# Nanobody variants against the bacterial proteic killer suppression protein

Target, proteic killer suppression protein: MIKSFRDRRTAAIARGTPSRKLPRDIQRTALKKLRQLEAATNLDDLRIPPGNRLEALRGNREGQHSIRINSQWRICFRFHDGDAHDVEIVDYH

Starting nanobody, numbered sequentially: QLQLVESGGGLVQAGGSMRLSCAASRNIDDIVMGWHRQAPGKQRELVARIYEDIKNYADSVKGRFTISRDNTKNTVYLQMNSLKVEDTAVYYCAAGWLFGTPAYWGQGTQVTVSS

Every structure and verdict here comes from computed predictions of the interface, not from measurements.

## R49W+I54N

Q: What do tryptophan and asparagine do in the binder's CDR2 loop?

A: They are expected to reduce affinity greatly. The binder's Arg49 touches the target's Met1 and holds its Glu38 through a salt bridge and a hydrogen bond to the backbone. Binder Ile54 rests against target Gln36, Ala39 and Asp45. The variant cannot be placed reliably, but tryptophan lacks the charge for that bridge.

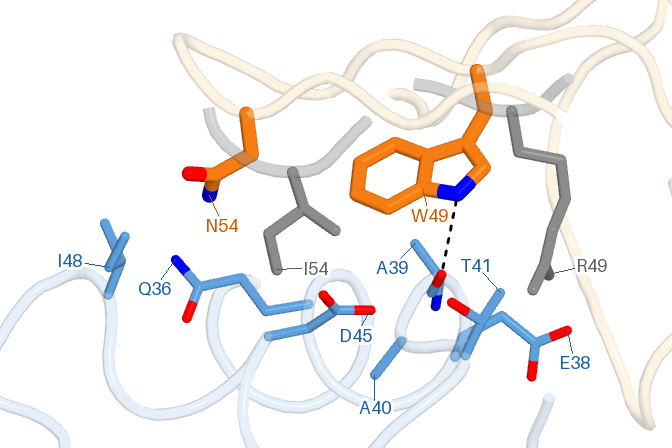
R49W+I54N near target Gln36, Glu38 and Asp45, with old side chains gray, new ones orange and target residues blue. In every panel, a dashed line is a polar contact in that particular model; some don't hold up in repeat predictions, and the text doesn't count them.

## V32N+I54F

Q: How about making binder position 32 polar and 54 aromatic?

A: The pair is computed to be unfavorable. In CDR1, Val32 nestles against the target's helical Arg35, Glu38 and Ala39. Asparagine may suit that spot poorly, or phenylalanine may crowd its own; no dependable structure emerges to tell.

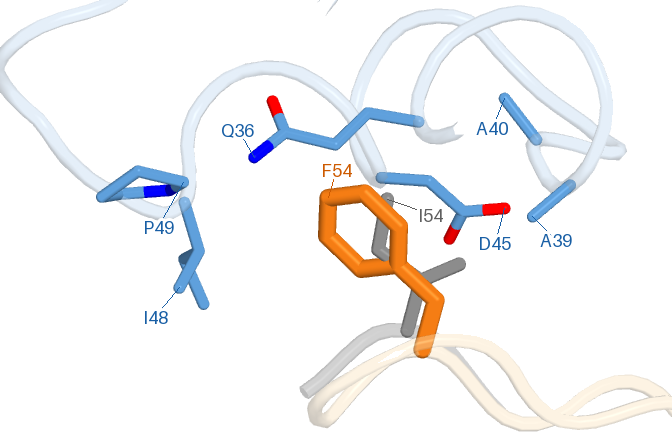
I54F near target Gln36, Ala39 and Asp45.

## R49F+I54F

Q: Can phenylalanine serve at both binder positions 49 and 54?

A: This is predicted to be highly damaging. The binding geometry is uncertain, though phenylalanine's ring can reproduce neither of arginine's polar links to target Glu38.

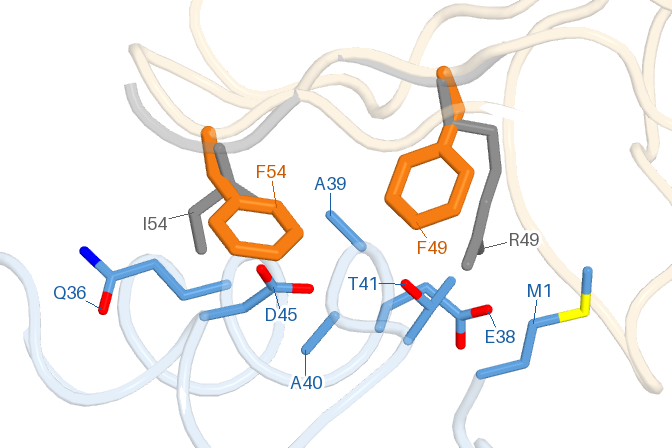
R49F+I54F overlaid on the incumbent's pose, near target Glu38 and Asp45.

## V32A

Q: What if the binder's Val32 shrinks to alanine?

A: The change is predicted to destabilize the complex severely. No convincing pose remains. Valine's branched side chain probably fills space against target Arg35, Glu38 and Ala39 that a lone methyl group cannot.

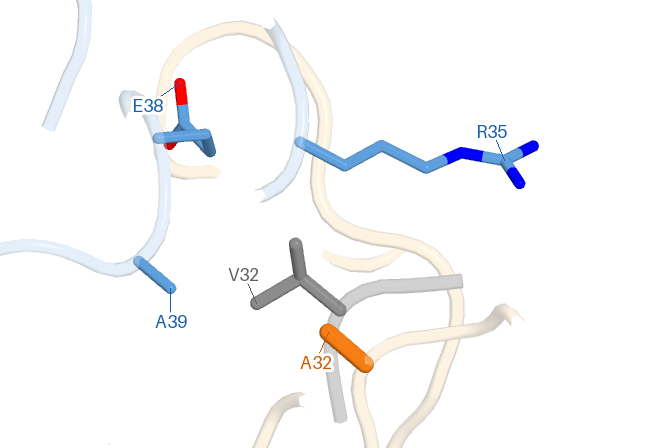
V32A beside target Arg35, Glu38 and Ala39.

## F99M

Q: How does methionine compare with phenylalanine in the binder's CDR3?

A: It is expected to enhance affinity greatly, and this variant becomes the incumbent. Phe99 lies against target Lys3 and Phe5; Met99 keeps both and adds Ile2. The backbones of binder Met99 and Gly100 also gain hydrogen bonds to target Glu38. A flexible hydrophobic side chain may let the loop settle where a rigid ring does not.

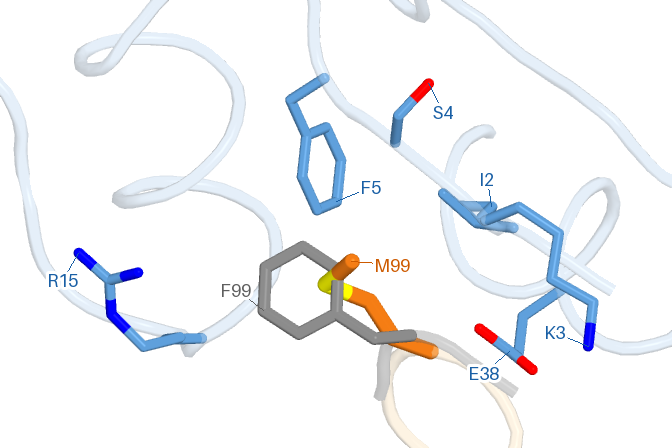
F99M near target Ile2, Lys3, Phe5 and Glu38.

## R49Y+I54S

Q: Do hydroxyl-bearing side chains suit binder positions 49 and 54?

A: Together they are computed to be strongly unfavorable. The new contacts are unresolved. Tyrosine removes the charge facing target Glu38, while serine offers less packing surface than isoleucine, and either could contribute.

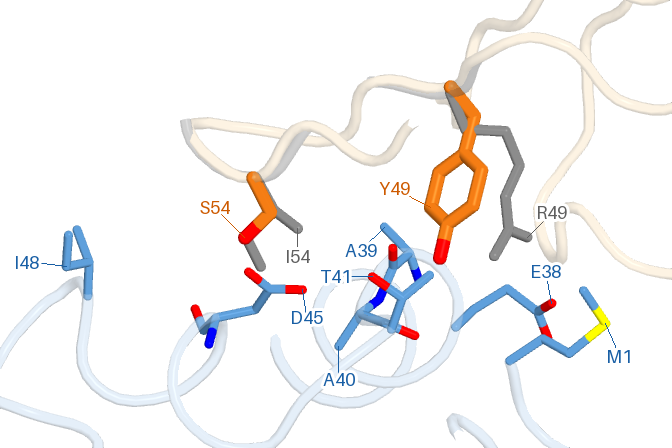
R49Y+I54S overlaid on the incumbent's pose, near target Glu38 and Asp45.

## N56A+G96R

Q: What follows from trimming the binder's Asn56 and adding arginine to CDR3?

A: The combination is predicted to be advantageous and is carried forward. Asn56 touches target Thr41 and hydrogen-bonds to the Ala39 backbone, whereas Ala56 sits against Ala40 and Thr41. Binder Gly96 has no steady partner, but Arg96 forms a salt bridge with target Glu38.

Meanwhile, binder Arg49 loses its own bridge to that glutamate, Val32 gains contact with it, and Ile54 lets go of target Ala39 and Asp45. The new charge pair plausibly helps, but neither change is tested alone.

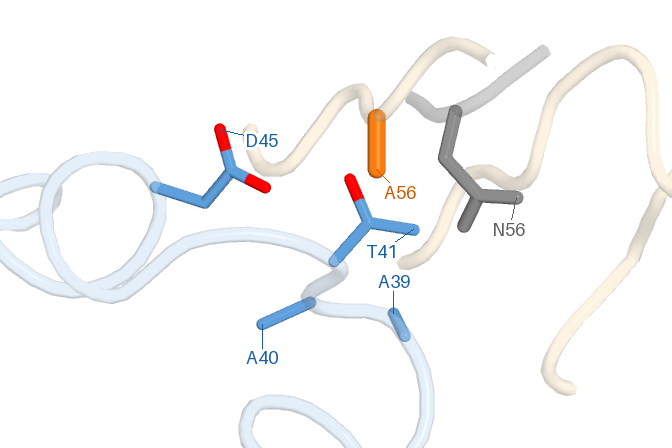
N56A beside target Ala39, Ala40 and Thr41.

## R49K+M99F

Q: What about lysine at binder position 49, with phenylalanine back at 99?

A: This variant is expected to reduce affinity. Arg49 now hydrogen-bonds to the backbone of target Glu38, Ala39 and Ala40; of these bonds, lysine keeps only the one to Glu38. Phe99 gains target Phe5 but gives up methionine's packing against Leu34, Arg35 and Glu38. Both changes seem to loosen the hold on this helix.

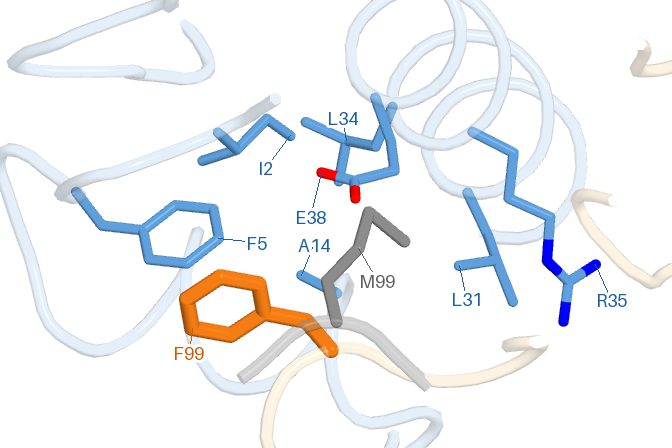
M99F among target Phe5, Ala14, Leu34 and Glu38.

## R49K+Y51L

Q: And if that lysine comes with leucine at binder position 51?

A: The pair is predicted to be very damaging. In the incumbent, Tyr51 lies across target Lys32, Arg35 and Gln36. Leucine may cover that surface poorly, although the variant gives no trustworthy structure to check.

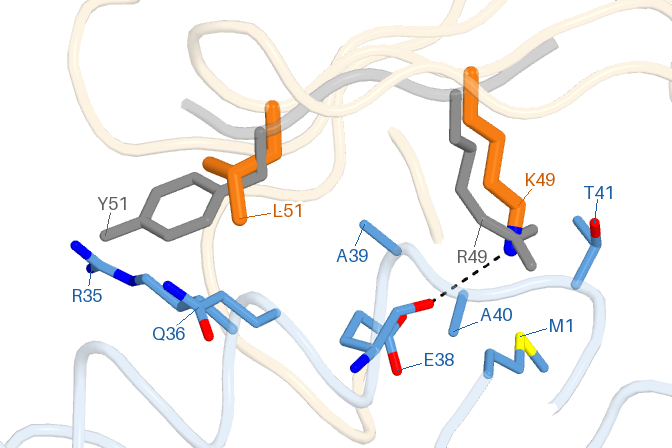
R49K+Y51L near target Arg35, Gln36 and Glu38.

## D30Y

Q: Does tyrosine suit position 30 in the binder's CDR1?

A: It is computed to be highly unfavorable. The backbone hydrogen bond to target Arg35 survives, but Asp30's salt bridge to it disappears, as does binder Glu52's hydrogen bond to target Gln36. A small acidic residue may better suit this positively charged patch.

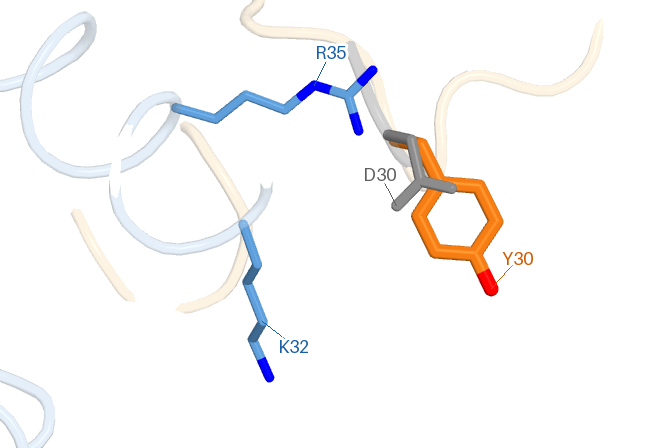
D30Y beside target Lys32 and Arg35.

## E52R+Y57I

Q: What happens when binder position 52 reverses charge and 57 becomes isoleucine?

A: The changes are predicted to stabilize the complex, giving a new incumbent. The contacts do not explain why. Glu52's salt bridge to target Lys32 and hydrogen bond to Gln36 give way to an arginine close to that like-charged lysine. Binder position 57 only grazes target Thr41, before and after.

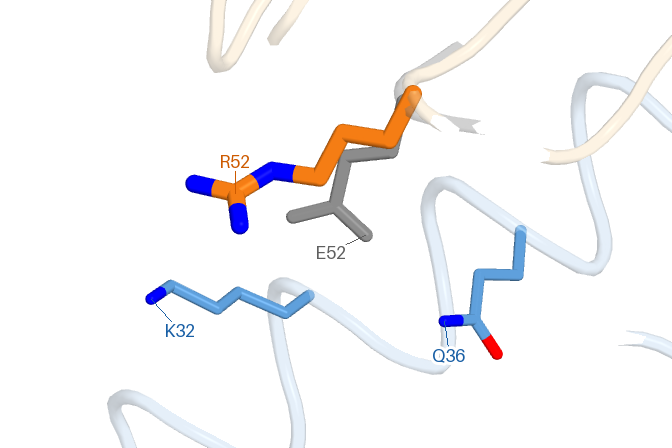
E52R beside target Lys32 and Gln36.

## D30G

Q: Does binder position 30 need a side chain?

A: Removing it is expected to reduce affinity sharply. In this incumbent, Asp30 bonds to target Arg35 only through its backbone, yet glycine leaves no reliable pose. Added loop flexibility or lost negative charge could be responsible.

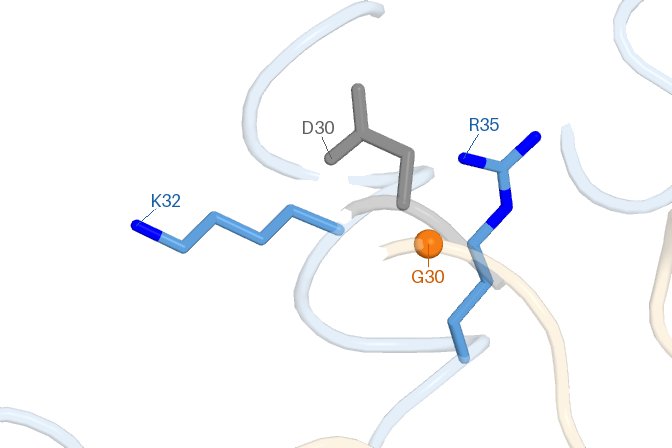
D30G beside target Lys32 and Arg35.

## V32E+Y51D

Q: How do acidic residues fare at binder positions 32 and 51?

A: They are predicted to destabilize the complex greatly. Val32 and Tyr51 both press against target Arg35, and the variant has no clear placement. Close packing probably matters more here than opposite charge, and glutamate might also repel target Glu38.

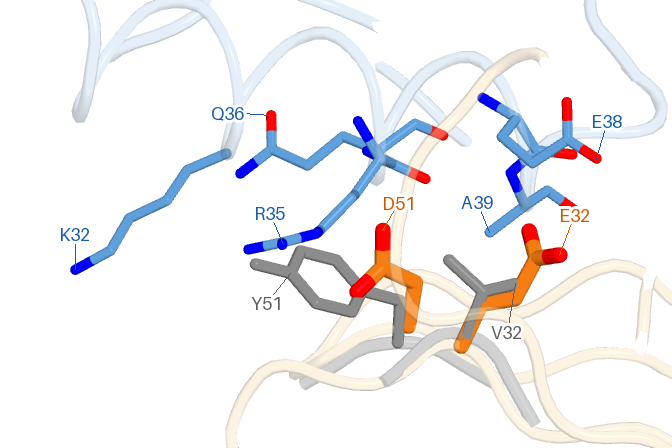
V32E+Y51D overlaid on the incumbent's pose, near target Arg35, Gln36 and Glu38.

## R49H

Q: Can histidine stand in for the binder's Arg49?

A: This single change is computed to be strongly unfavorable. Arginine reaches the backbone of target Glu38 and leans on Ala39. Histidine, shorter and mostly neutral, presumably cannot do the same, though its position is uncertain.

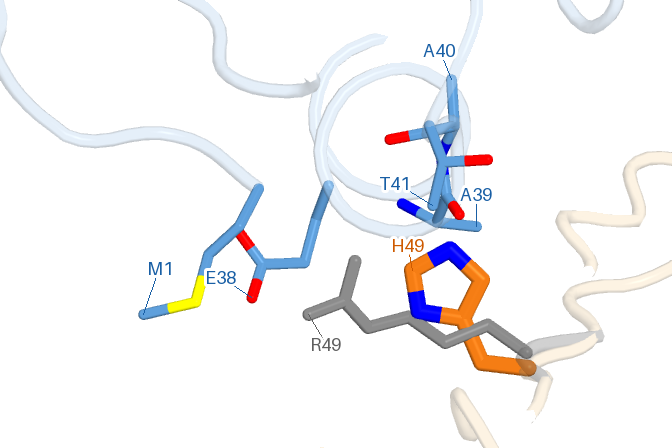
R49H overlaid on the incumbent's pose, near target Glu38 and Ala39.

## D53W+A56L

Q: What does extra bulk do at binder positions 53 and 56?

A: It is predicted to be severely damaging. Asp53 only brushes target Ile48, while Ala56 fits against target Ala40 and Thr41. Leucine could crowd that spot, but with no credible pose, tryptophan is equally suspect.

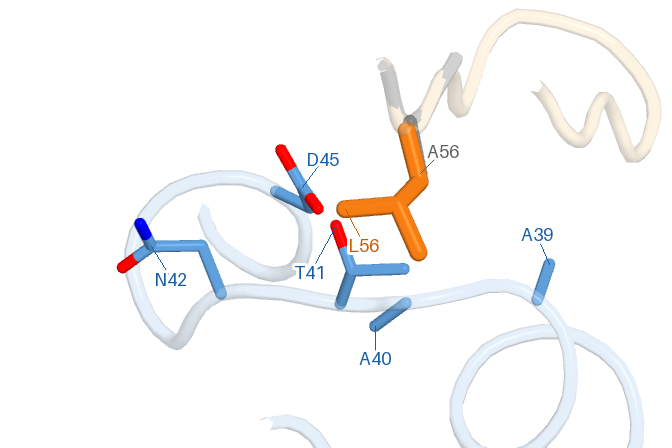
A56L overlaid on the incumbent's pose, near target Ala40 and Thr41.

## D30Q+R49M

Q: What if the binder's Asp30 and Arg49 both become neutral?

A: The pair is expected to reduce affinity substantially. No firm arrangement emerges. Methionine is long, but its side chain cannot donate a hydrogen bond to target Glu38, and glutamine removes the negative charge near target Arg35.

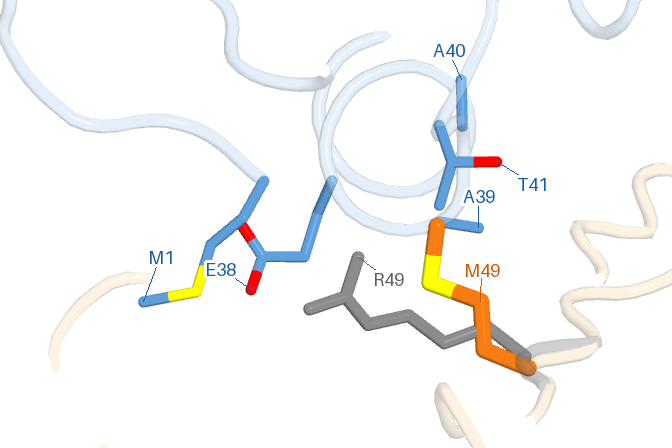
R49M overlaid on the incumbent's pose, near target Glu38 and Ala39.

## Y51K

Q: How does lysine perform in place of the binder's Tyr51?

A: It is predicted to destabilize the complex markedly. The ring's packing against target Arg35 and Gln36 is the likely loss, and lysine may be repelled by that arginine. Its own contacts cannot be assigned.

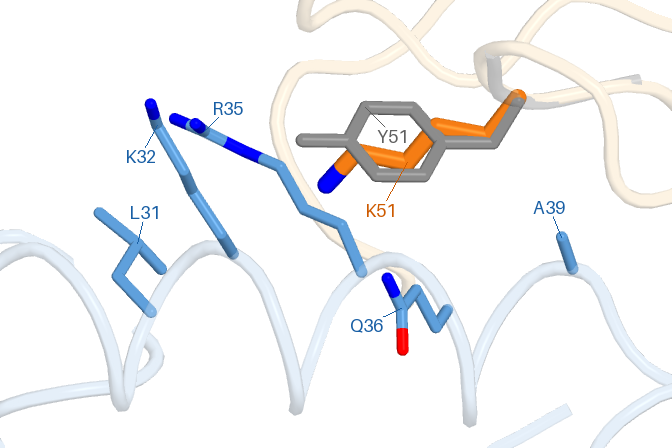
Y51K overlaid on the incumbent's pose, near target Lys32, Arg35 and Gln36.

## Y51L+L98P

Q: What comes of leucine at binder position 51 and proline at 98?

A: The variant is computed to be very unfavorable. Its binding mode is unclear, but it removes both the ring facing target Arg35 and the leucine touching target Arg15. Proline may also distort CDR3.

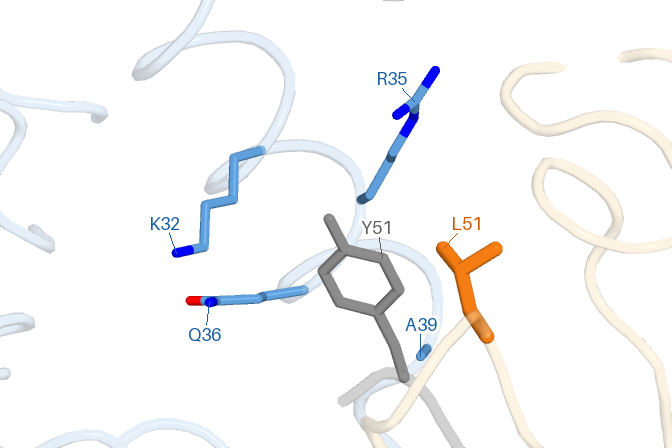
Y51L near target Arg35 and Gln36.

## L98P+M99F

Q: How does that proline combine with phenylalanine at binder position 99?

A: The pair is predicted to be highly damaging. Position 98 trades target Arg15 for Glu38. Phe99 picks up target Ile2 and Phe5 and a backbone hydrogen bond to Glu38, but loses methionine's Leu34 contact and backbone bond to Ala14. Binder Asp30 and Val32 also lose their hold on target Arg35, suggesting that the disturbance spreads to CDR1.

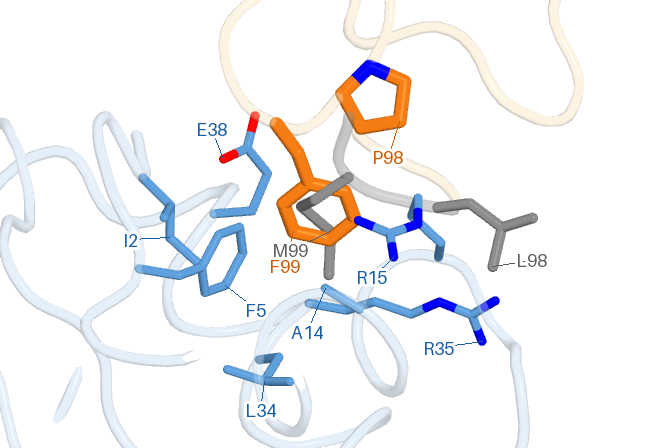
L98P+M99F near target Phe5, Ala14, Arg15 and Glu38.

## N56A+G96R+F99M+E52R+Y57I

The best design carries these five changes. Together they are expected to enhance affinity greatly over the start, and the interface is modelled with confidence.

Final nanobody: QLQLVESGGGLVQAGGSMRLSCAASRNIDDIVMGWHRQAPGKQRELVARIYRDIKAIADSVKGRFTISRDNTKNTVYLQMNSLKVEDTAVYYCAARWLMGTPAYWGQGTQVTVSS

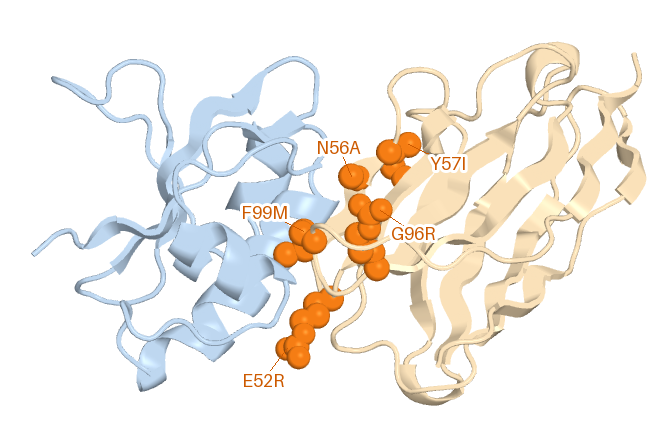
The whole final complex, with the target pale blue, the binder pale orange and side chains that differ from the start as orange spheres.

## What this target wants from a binder

The predictions favor a binder that grips the target's helix around Arg35, Gln36, Glu38 and Ala39. On the binder, that means a branched hydrophobic Val32, an aromatic Tyr51 and a long hydrogen-bond donor in Arg49, with a small acidic Asp30 nearby. Single changes at each of these positions are computed to be very costly.

In CDR3, the predictions prefer flexible Met99 to phenylalanine. It ends up against target Ala14, Leu34 and Glu38, while binder Leu98 covers target Arg15. A positive Arg96 facing target Glu38 and a small Ala56 beside target Ala40 and Thr41 are favored as a pair. So are binder Arg52 and Ile57, for no evident structural reason.

The predictions argue against shrinking the binder's Val32, replacing Arg49, putting a charge in place of Tyr51, or swapping Asp30 for glycine or tyrosine. Proline at 98, added bulk at 53 and 56, and replacements for Ile54 also look risky, although they appear only alongside other changes.